# Nanobody variants against bacterial endoribonuclease YbeY

The target is the bacterial endoribonuclease YbeY, and the binder is a nanobody. Residues are numbered sequentially along each chain shown, not by an antibody scheme.

Target sequence: MPIHLTNRQRRFPIDMARLRARAEACLKHLGIDHATLSVLLVNDRAMRRLNRDFRGINRPTDVLSFPMFEGSPAVVAATVAGVAEAHAELGDVVISVETAHRQAAALGIPEDGELALLLAHGTLHLLGYDHETGPAGAARMAAEEGRLLTALGLTHPGLIARADG

Starting nanobody, the first template: QVQLQESGGGLVQPGGSLRLSCTASESLDKLFRVGWYRQISGKERELVARIYITLELTDYSDSVKGRFTITRDNTKNTVYLQMNSLKRGDTAVYYCNALPKKTGNSQSIWGQGTQVTVSS

Computed backbone of the complex, before any changes:
């Protein structure tokens, strides 16, 4: 399964091989290891432009997702399963490495763990999970986020659990 | 809903050049990225080049890097693929794809494809 991983920031060294392996593990855990995922690593300046242009918020954020498939998680899963070959391109997960660095430092965890968490969170958004559609949607996404983190061997709280707590 | 119209395909000799055009029905500024994909006969569709609109970044497959250039003209809502030093292995149907903003009923949009044939 191809992971298209693009690093467009130079401030922080990134273990690209490990991040690629974790992206592959996410897709395998989700049962869509035939799918294609694009991951773009950027700085805060680039993320601020994206966040402003697409969400109207003129500041960086940690992760944004740009899905190629629309629908609930069940609809997206059915669509991705129905595409037997490499046309199952999920979309893009864009991560600010600078924001991830600050968040990892604040939590006392390794940067590569924080990047993997943001990757997992962003991938769930590509699959139609949305924690902002109400309590049921938030619970569904938080549960799947927790399962992904466990599958990746990560023990710190997921992004949704952090926002609740 | 964004629609895409491709043009510029045709027959060209090895070493020649072609420029493909992909015209969007709406402003390019409403798109996250526009990409060119190709399907070589008997193979799966593959990424050739893409341009991220807000980020102003380009990305190329290894097989075309240095020979193809993706650009845009916002005044014409058009993304171009300049293909230089064409080889027989570049023969394929080329498709334009646009990924709009996440909000609303946004999902990726495909063009109908345009044939590029590299042959003497």
């Amino acid at each position: 399964m191809p992971i298209h991983l693009t690093n467009r920031q130079r401030r922080f060294p990134i273990d690209m091989a490990r991040l690629r392996a974790r992206a592959e593990a996410c897709l395998k855990h989700l049962g869509i290891d035939h799918a294609t995922l694009s991951v773009l690593l950027v700085n805060d300046r680039a993320m601020r432009r994206l966040n402003r242009d697409f969400r109207g918020i003129n500041r960086p954020t940690d992760v944004l997702s740009f899905p190629m498939f629309e629908g609930s998680p069940a609809v997206v899963a059915a669509t991705v399963a129905g595409v037997a070959e490499a046309h199952a391109e999920l979309g893009d997960v864009v991560i600010s490495v600078e924001t991830a660095h600050r968040q990892a430092a604040a939590l006392g965890i390794p940067e590569d763990g924080e990047l993997a968490l943001l990757l997992a969170h962003g991938t769930l958004h590509l699959l139609g999970y949305d924690h902002e559609t109400g309590p049921a949607g938030a619970a569904r996404m938080a549960a799947e986020e927790g399962r992904l983190l466990t599958a990746l061997g990560l023990t710190h709280p997921g992004l949704i659990a952090r926002a609740d707590g | 809903q964004v629609q895409l119209q491709e043009s510029g395909g045709g027959l060209v000799q090895p070493g020649g050049s072609l420029r493909l055009s992909c015209t969007a029905s709406e402003s390019l500024d409403k798109l996250f990225r526009v990409g060119w994909y190709r399907q070589i006969s008997g193979k799966e569709r593959e990424l050739v080049a893409r341009i991220y609109i807000t980020l102003e970044l380009t990305d190329y497959s290894d097989s075309v890097k240095g020979r193809f250039t993706i650009t845009r003209d916002n005044t014409k809502n058009t993304v171009y693929l300049q293909m230089n030093s064409l080889k027989r292995g570049d023969t394929a149907v080329y498709y334009c794809n646009a990924l709009p903003k996440k909000t609303g009923n946004s999902q990726s949009i495909w063009g109908q494809g345009t044939q590029v044939t590299v042959s003497s």

Nothing described here has been made or tested in a laboratory: the structures are computed, and every effect on binding is a prediction.

## 1. Leu55, Thr103, Asn105 and Ser106

The first variant puts proline in place of Leu55 in CDR2, and lysine in place of Thr103, arginine in place of Asn105 and threonine in place of Ser106 in CDR3. Together, these replacements are expected to strengthen the complex with the target. Leu55 packs against the target's Ala46 and Leu50; Pro55 rests on Leu40 and Val42 instead, in a shifted pose. Thr103 has no steady contact, whereas Lys103 pairs backbone to backbone with the target's Phe54. Arg105 now packs against Glu70, which Asn105 only grazes, and their opposite charges probably suit each other. Thr106 still makes only light contact. All four replacements enter the template, with no way to divide the credit.

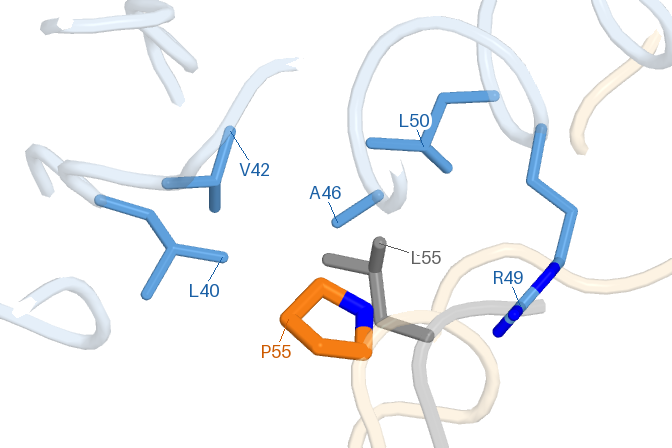
Proline in place of Leu55, with the target's Leu40, Val42, Ala46, Arg49 and Leu50; the old side chain is gray, the new one orange and the target's residues blue. Here and below, any dashes link polar atoms that lie close in one sampled model; some don't hold up in repeat predictions, and the text doesn't count them.

## 2. Arg33, Arg50, Leu99 and Arg105

This variant has proline in place of Arg33 (CDR1), lysine in place of Arg50 (CDR2), and methionine in place of Leu99 and valine in place of Arg105 (both CDR3). It binds the target much worse, probably. In the template, Arg33 forms salt bridges with the target's Glu89 and Asp92; Pro33 merely grazes Asp92. Lys50 keeps the hydrogen bond to Ser38 but moves its salt bridge from Glu89 to Asp92. Met99 still packs on Phe66, while Val105 nearly loses Glu70. The likeliest reason is the missing positive charge at position 33. The template is unchanged.

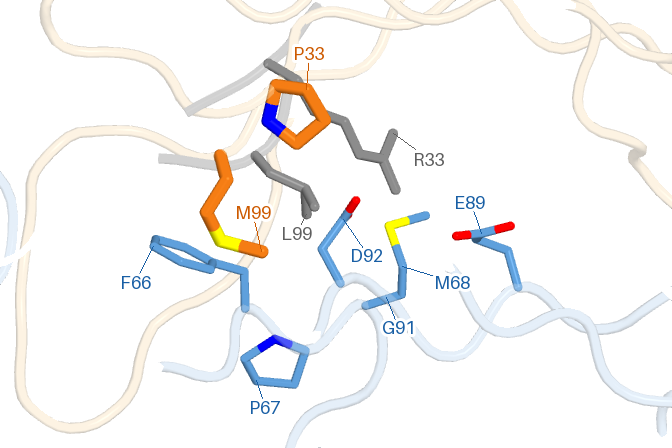
Methionine in place of Leu99 and proline in place of Arg33, with the target's Phe66, Pro67, Met68, Glu89, Gly91 and Asp92.

## 3. Phe32, Tyr52 and Arg105

Here methionine stands in place of Phe32 (CDR1), phenylalanine in place of Tyr52 (CDR2) and lysine in place of Arg105 (CDR3). The variant is annotated, by prediction, as strongly affinity-lowering. Met32 remains packed among Leu50, Asp53, Phe54 and Phe66 of the target. Phe52 gains nonpolar contacts but gives up Tyr52's hydrogen bond to Asp92, and Lys105 hardly meets Glu70. The pose also shifts, and both Arg33 and Arg50 lose their salt bridges with Glu89. Losing those charge pairs plausibly outweighs the added packing. The template stays as it was.

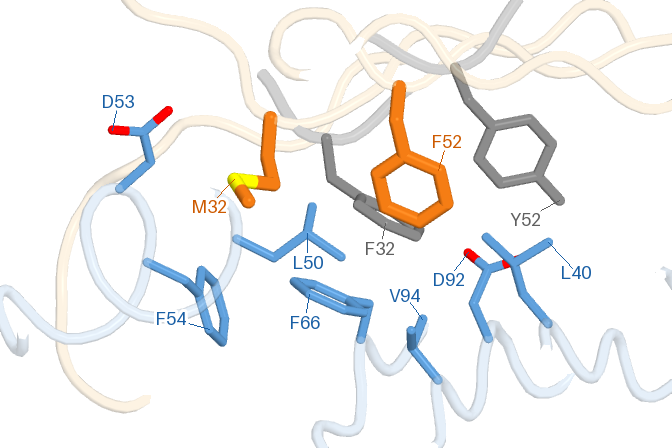
Methionine in place of Phe32 and phenylalanine in place of Tyr52, with the target's Leu40, Leu50, Asp53, Phe54, Phe66, Asp92 and Val94.

## 4. Arg33, Asn97, Lys103 and Ser108

Methionine replaces Arg33 in CDR1; in CDR3, valine replaces Asn97, methionine replaces Lys103 and leucine replaces Ser108. The variant is thought to leave this binder far less able to bind the target. The model does not settle on a trustworthy arrangement, so no new contacts can be read. What is at stake is clearer: the template's Arg33 bridges Glu89 and Asp92, Lys103 pairs through its backbone with Phe54, and Ser108 packs on Met68, while Asn97 makes only slight contact. Uncharged methionine cannot replace Arg33's salt bridges, which may be part of the cause. None of these replacements is kept.

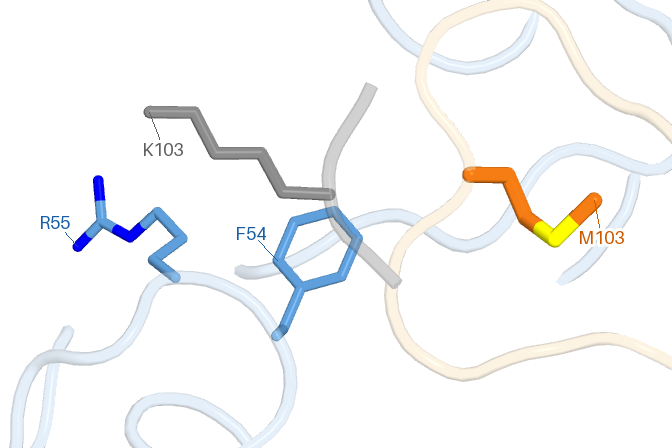
Methionine in place of Lys103, laid onto the earlier design's pose, with the target's Phe54 and Arg55.

## 5. Phe32, Leu99 and Ser108

This variant carries tyrosine in place of Phe32 (CDR1), with aspartate in place of Leu99 and arginine in place of Ser108 (CDR3). It may well bind the target far less tightly than the template. Tyr32 stays aromatic, packs on the target's Phe54 and Phe66 and adds a hydrogen bond to Asp92. Arg108 gains a salt bridge with Glu89. Asp99, however, keeps Met68 and loses Phe66. A negative charge is probably a poor fit beside these nonpolar residues, though the shifted pose clouds the reading. The template does not change.

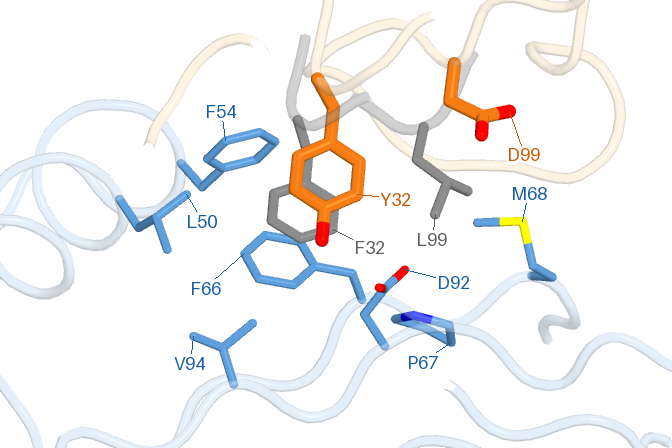
Tyrosine in place of Phe32 and aspartate in place of Leu99, with the target's Leu50, Phe54, Phe66, Pro67, Met68, Asp92 and Val94.

## 6. Phe32, Asn97 and Thr106

Glutamate takes the place of Phe32 in CDR1, and arginine in place of Asn97 and asparagine in place of Thr106 alter CDR3. Where these replacements are made, this binder's predicted affinity slips sharply. In the template, Phe32 lies against Leu50, Phe66, Asp92 and Val94 of the target, while Asn97 and Thr106 touch it only lightly. The variant has no reliable modelled pose to compare. Glu32 would bring a negative charge to a site that is largely nonpolar and includes the negative Asp92, a likely source of trouble. The template stands.

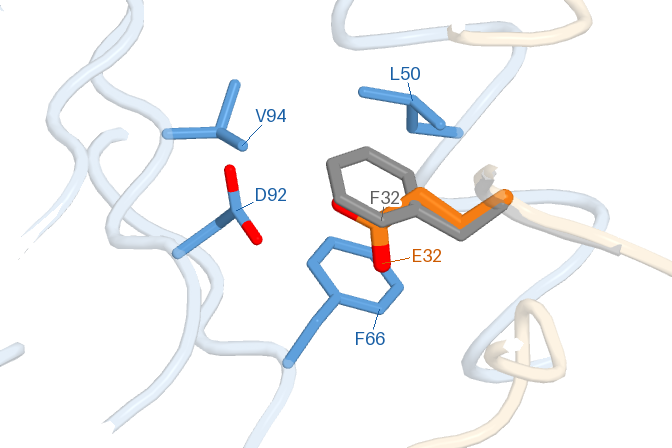
Glutamate in place of Phe32, laid onto the earlier design's pose, with the target's Leu50, Phe66, Asp92 and Val94.

## 7. Pro55, Pro100 and Lys101

This variant returns leucine to CDR2 in place of Pro55, and has leucine in place of both Pro100 and Lys101 in CDR3. The three replacements are expected to strengthen the complex with the target. Leu55 packs on Leu50, where Pro55 lies against Leu40 and Val42. Lys101 has a salt bridge with the target's Asp53; Leu101 gives that up but packs on Asp53, Phe54 and Phe66. Its nonpolar side chain probably suits the two phenylalanines better. Leu100 finds no steady partner. All three replacements join the template, although their separate effects are unknown.

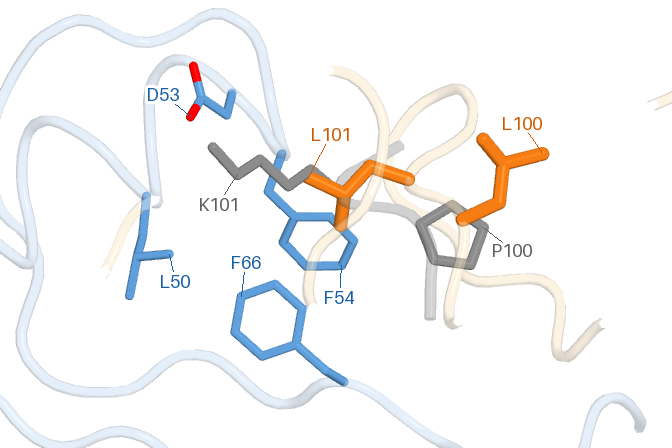
Leucine in place of Lys101 and leucine in place of Pro100, with the target's Leu50, Asp53, Phe54 and Phe66.

## 8. Leu55, Leu57, Leu99 and Lys103

Glutamate in place of Leu55 and phenylalanine in place of Leu57 change CDR2; phenylalanine in place of Leu99 and leucine in place of Lys103 change CDR3. The variant binds the target worse, probably. Glu55 gains a salt bridge with the target's Arg49 and a backbone hydrogen bond to Arg8, but no longer packs on Leu50. Phe57 adds Leu40 to its contacts, Phe99 adds Phe66 and Pro67, and Leu103 packs on Arg55. Meanwhile, Thr54 loses its hydrogen bond to Asp53. Swapping a nonpolar side chain for a charged one beside Leu50 may cost more than the new contacts return. The previous template remains.

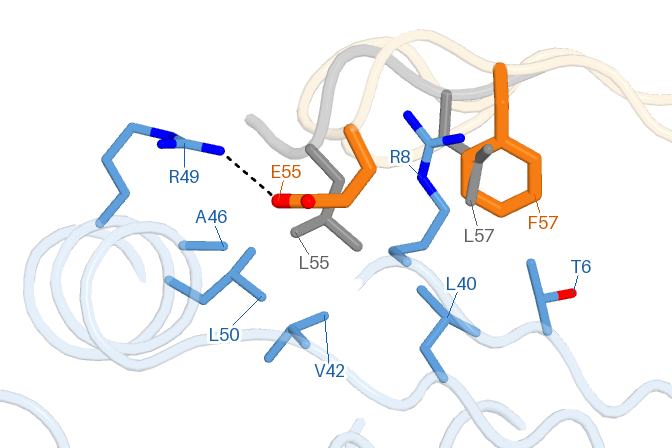
Glutamate in place of Leu55 and phenylalanine in place of Leu57, with the target's Thr6, Arg8, Leu40, Val42, Ala46, Arg49 and Leu50.

## 9. Arg33, Tyr52, Gly104 and Ser108

The replacements are tyrosine in place of Arg33 (CDR1), arginine in place of Tyr52 (CDR2), and arginine in place of Gly104 and asparagine in place of Ser108 (CDR3). The variant is annotated, by prediction, as strongly affinity-lowering. Tyr33 packs on the target's Met68 but forfeits the salt bridges with Glu89 and Asp92. Arg52 forms a new one with Asp92. Arg104 reaches Glu132, yet it sits near the like-charged Arg55 and loses Gly104's backbone pairing with Phe54. Asn108 still packs on Met68. The lost charge at position 33 is a plausible contributor. The template is retained.

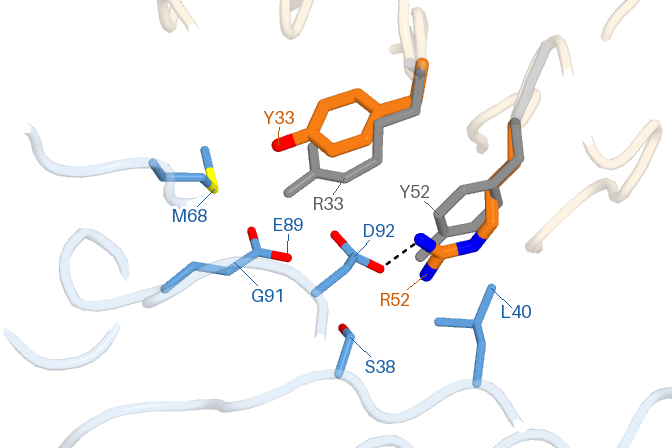
Tyrosine in place of Arg33 and arginine in place of Tyr52, with the target's Ser38, Leu40, Met68, Glu89, Gly91 and Asp92.

## 10. Arg50, Leu55 and Gly104

Asparagine in place of Arg50 and alanine in place of Leu55 alter CDR2, and serine in place of Gly104 alters CDR3. The variant is thought to leave this binder far less able to bind the target. Arg50 has a hydrogen bond to Ser38 and a salt bridge with Glu89; Asn50 holds neither. Ala55 only brushes Arg49 and Leu50, and Ser104 loses the backbone pairing with Phe54. Arg33 also drops its salt bridge with Glu89. Asparagine is shorter than arginine and uncharged, which probably explains part of the loss. These replacements go no further.

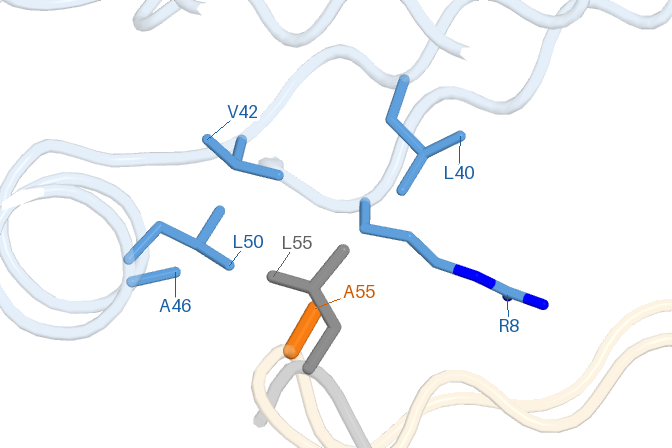
Alanine in place of Leu55, with the target's Arg8, Leu40, Val42, Ala46 and Leu50.

## 11. Phe32, Leu99 and Thr106

This variant combines aspartate in place of Phe32 (CDR1) with phenylalanine in place of Leu99 and arginine in place of Thr106 (CDR3). It may well bind the target far less tightly than the template. There, Phe32 packs on Leu50, Phe66 and Asp92, and Leu99 on Met68. Thr106 now packs on Phe54, Phe66 and Pro67, and its side chain hydrogen-bonds to Pro67's backbone. No dependable pose emerges for the variant, so the fate of these contacts is unknown. Asp32 would place a negative charge near the target's own Asp92, probably unfavorably. The template holds.

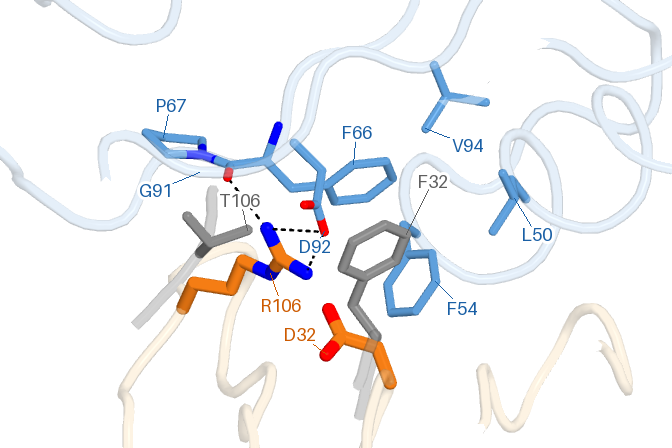
Arginine in place of Thr106 and aspartate in place of Phe32, with the target's Leu50, Phe54, Phe66, Pro67, Gly91, Asp92 and Val94.

## 12. Leu57, Leu99, Arg105 and Thr106

Glycine stands in place of Leu57 in CDR2, with histidine in place of Leu99, threonine in place of Arg105 and lysine in place of Thr106 in CDR3. Where these replacements are made, this binder's predicted affinity slips sharply. Leu57 packs on the target's Thr6 and Arg8; Gly57 barely reaches Arg8. His99 keeps Met68, and position 105 makes little contact either way. Lys106 exchanges the threonine's packing and hydrogen bond at Pro67 for a backbone hydrogen bond to Glu70. Glycine has no side chain with which to pack, a probable part of the loss. The template is not altered.

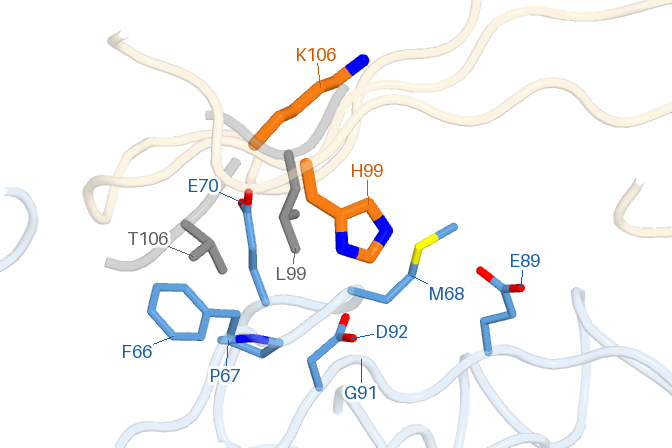
Histidine in place of Leu99 and lysine in place of Thr106, with the target's Phe66, Pro67, Met68, Glu70, Glu89, Gly91 and Asp92.

## 13. Phe32, Arg33 and Thr54

Glycine in place of Phe32 and histidine in place of Arg33 change CDR1, while tryptophan in place of Thr54 changes CDR2. Together they are expected to weaken the complex with the target greatly. Gly32 has no steady contact where Phe32 packs on Leu50, Phe66 and Asp92. His33 keeps only a hydrogen bond to Asp92. Trp54 packs on Leu50 and Phe66, but the hydrogen bond to Asp53 disappears. The empty space left by glycine is a likely weakness, alongside the lost salt bridges. The template carries on unchanged.

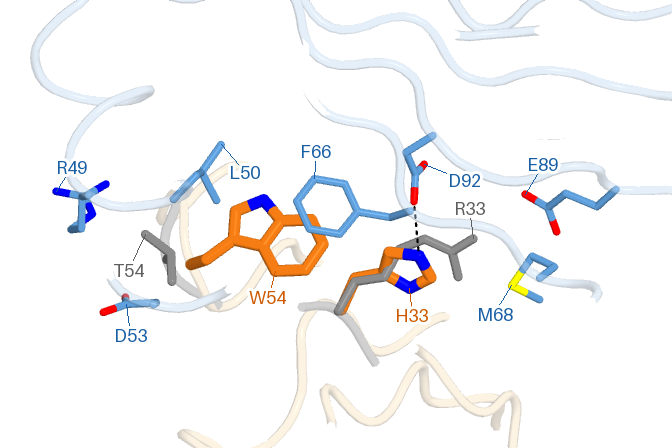
Tryptophan in place of Thr54 and histidine in place of Arg33, with the target's Arg49, Leu50, Asp53, Phe66, Met68, Glu89 and Asp92.

## 14. Phe32, Arg50 and Arg105

The replacements are methionine in place of Phe32 (CDR1), glutamine in place of Arg50 (CDR2) and serine in place of Arg105 (CDR3). The variant binds the target much worse, probably. Met32 still packs on the target's Phe66 and Asp92 but loses Leu50. Gln50 only skims Ser38 and has no salt bridge with Glu89. Ser105 loses what was already a slight contact with Phe54. Glutamine is polar but uncharged, so the broken charge pair is the most readable cause. The template keeps its arginine at position 50.

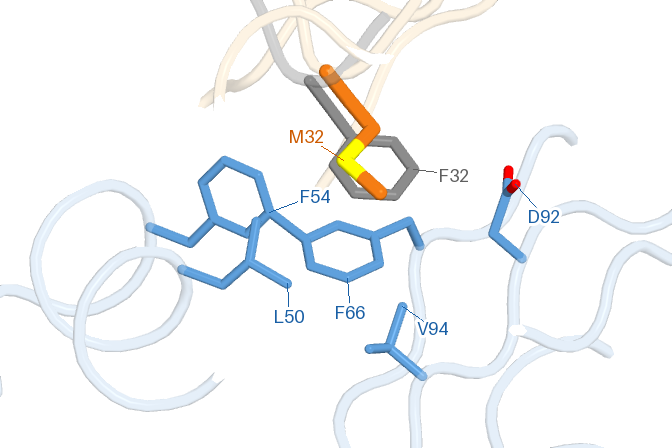
Methionine in place of Phe32, with the target's Leu50, Phe54, Phe66, Asp92 and Val94.

## 15. Tyr52, Glu56, Leu101 and Gly104

Methionine in place of Tyr52 and aspartate in place of Glu56 sit in CDR2; histidine in place of Leu101 and glutamine in place of Gly104 sit in CDR3. The variant is annotated, by prediction, as strongly affinity-lowering. Met52 keeps Leu40 but loses both contacts with Asp92. Asp56 gives up only a faint touch. His101 still packs on Phe54 and Phe66, though not on Asp53, and Gln104 lacks the backbone pairing with Phe54. Methionine cannot supply tyrosine's hydrogen bond, which may account for some of the drop. The template is kept.

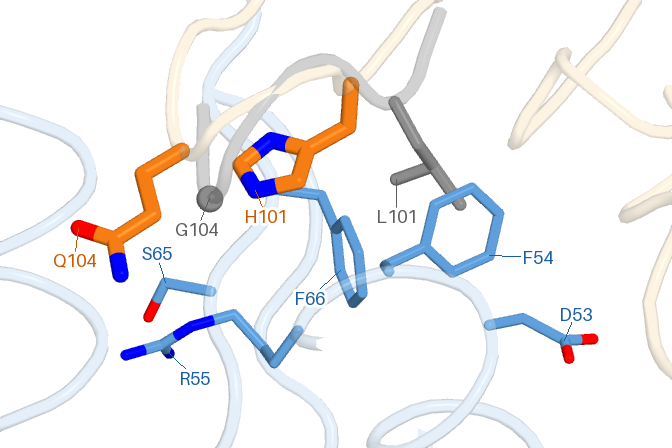
Histidine in place of Leu101 and glutamine in place of Gly104, with the target's Asp53, Phe54, Arg55, Ser65 and Phe66.

## 16. Phe32, Leu55 and Leu99

This variant has isoleucine in place of Phe32 (CDR1), glutamine in place of Leu55 (CDR2) and phenylalanine in place of Leu99 (CDR3). It is thought to leave this binder far less able to bind the target. Ile32 packs on the target's Phe54 and Phe66 but not Leu50. Gln55 packs on Arg49 and Leu50 and hydrogen-bonds to Asp53. Phe99 spreads over Phe66, Met68, Gly91 and Asp92. Against this, Thr54 loses its packing on Arg49 and Leu50. The contacts alone do not explain so large a drop. The template remains in place.

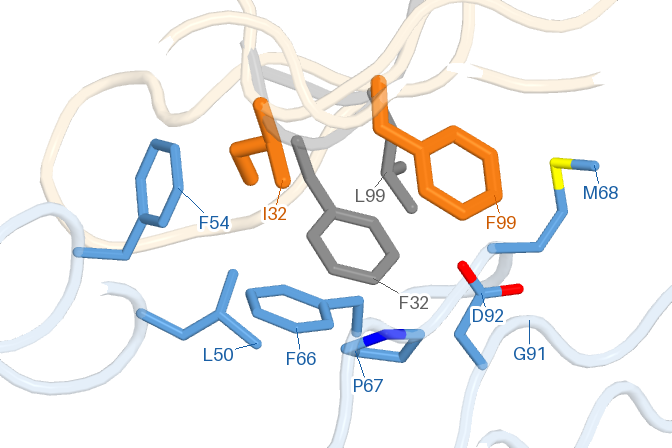
Phenylalanine in place of Leu99 and isoleucine in place of Phe32, with the target's Leu50, Phe54, Phe66, Pro67, Met68, Gly91 and Asp92.

## 17. Asn97, Thr106 and Ser108

All three replacements lie in CDR3: serine in place of Asn97, leucine in place of Thr106 and leucine in place of Ser108. The variant may well bind the target far less tightly than the template. Ser97 loses a faint touch on Met68, and Leu108 still packs there. Leu106 keeps Phe66 but loses Phe54, Pro67 and the hydrogen bond to Pro67's backbone. Elsewhere, Arg50 loses its salt bridge with Glu89. Leucine's nonpolar side chain cannot make threonine's hydrogen bond, a probable contributor. The template is again unchanged.

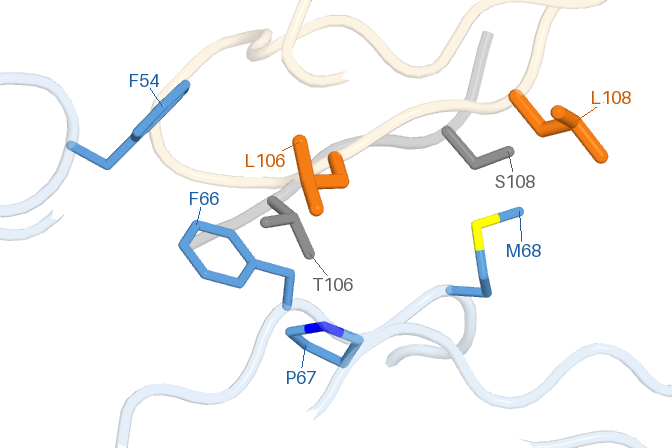
Leucine in place of Thr106 and leucine in place of Ser108, with the target's Phe54, Phe66, Pro67 and Met68.

## The final design

The best design overall is the template formed in section 7, predicted to bind far better than the starting nanobody. It differs from the start in CDR3 alone, with Leu100, Leu101, Lys103, Arg105 and Thr106; position 55 is leucine again.

Final sequence: QVQLQESGGGLVQPGGSLRLSCTASESLDKLFRVGWYRQISGKERELVARIYITLELTDYSDSVKGRFTITRDNTKNTVYLQMNSLKRGDTAVYYCNALLLKKGRTQSIWGQGTQVTVSS

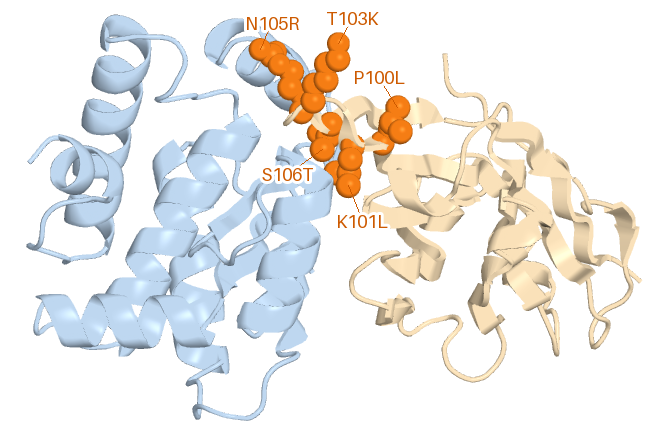
The whole final complex, with the target pale blue, the binder pale orange and the side chains that differ from the start shown as orange spheres.

## What this target wants from a binder

The predictions favor a positively charged center flanked by nonpolar contacts. Arg33 and Arg50 face the target's Glu89, with Arg33 also meeting Asp92. Every variant that replaces either one is predicted to be far worse, even where Lys50 keeps a positive charge, though always with other replacements present.

Around this center, Phe32 covers Leu50 and Phe66. Acidic, smaller and other nonpolar residues all appear there in failing variants, as does tyrosine, so aromaticity alone is no guarantee. At position 52, tyrosine combines packing on Leu40 with a hydrogen bond to Asp92, and none of its replacements prospers. Position 55 favors a nonpolar side chain: leucine and proline both occur in improved designs, while glutamate, glutamine and alanine do not. Leu57 is also best kept.

In CDR3, Leu101 suits Phe54 and Phe66, Gly104 pairs through its backbone with Phe54, and Thr106 combines packing with a hydrogen bond at Pro67. Leu99 and Ser108 meet Met68, and larger side chains at these positions bring no predicted benefit.

The main things to avoid are losing the arginines, putting acidic groups at positions 32 or 99, and disturbing Gly104. Because the replacements were always tested in groups, these lessons describe patterns, not the proven effect of any single residue. Extra contacts alone are also a poor guide, as the phenylalanine variants at position 99 show.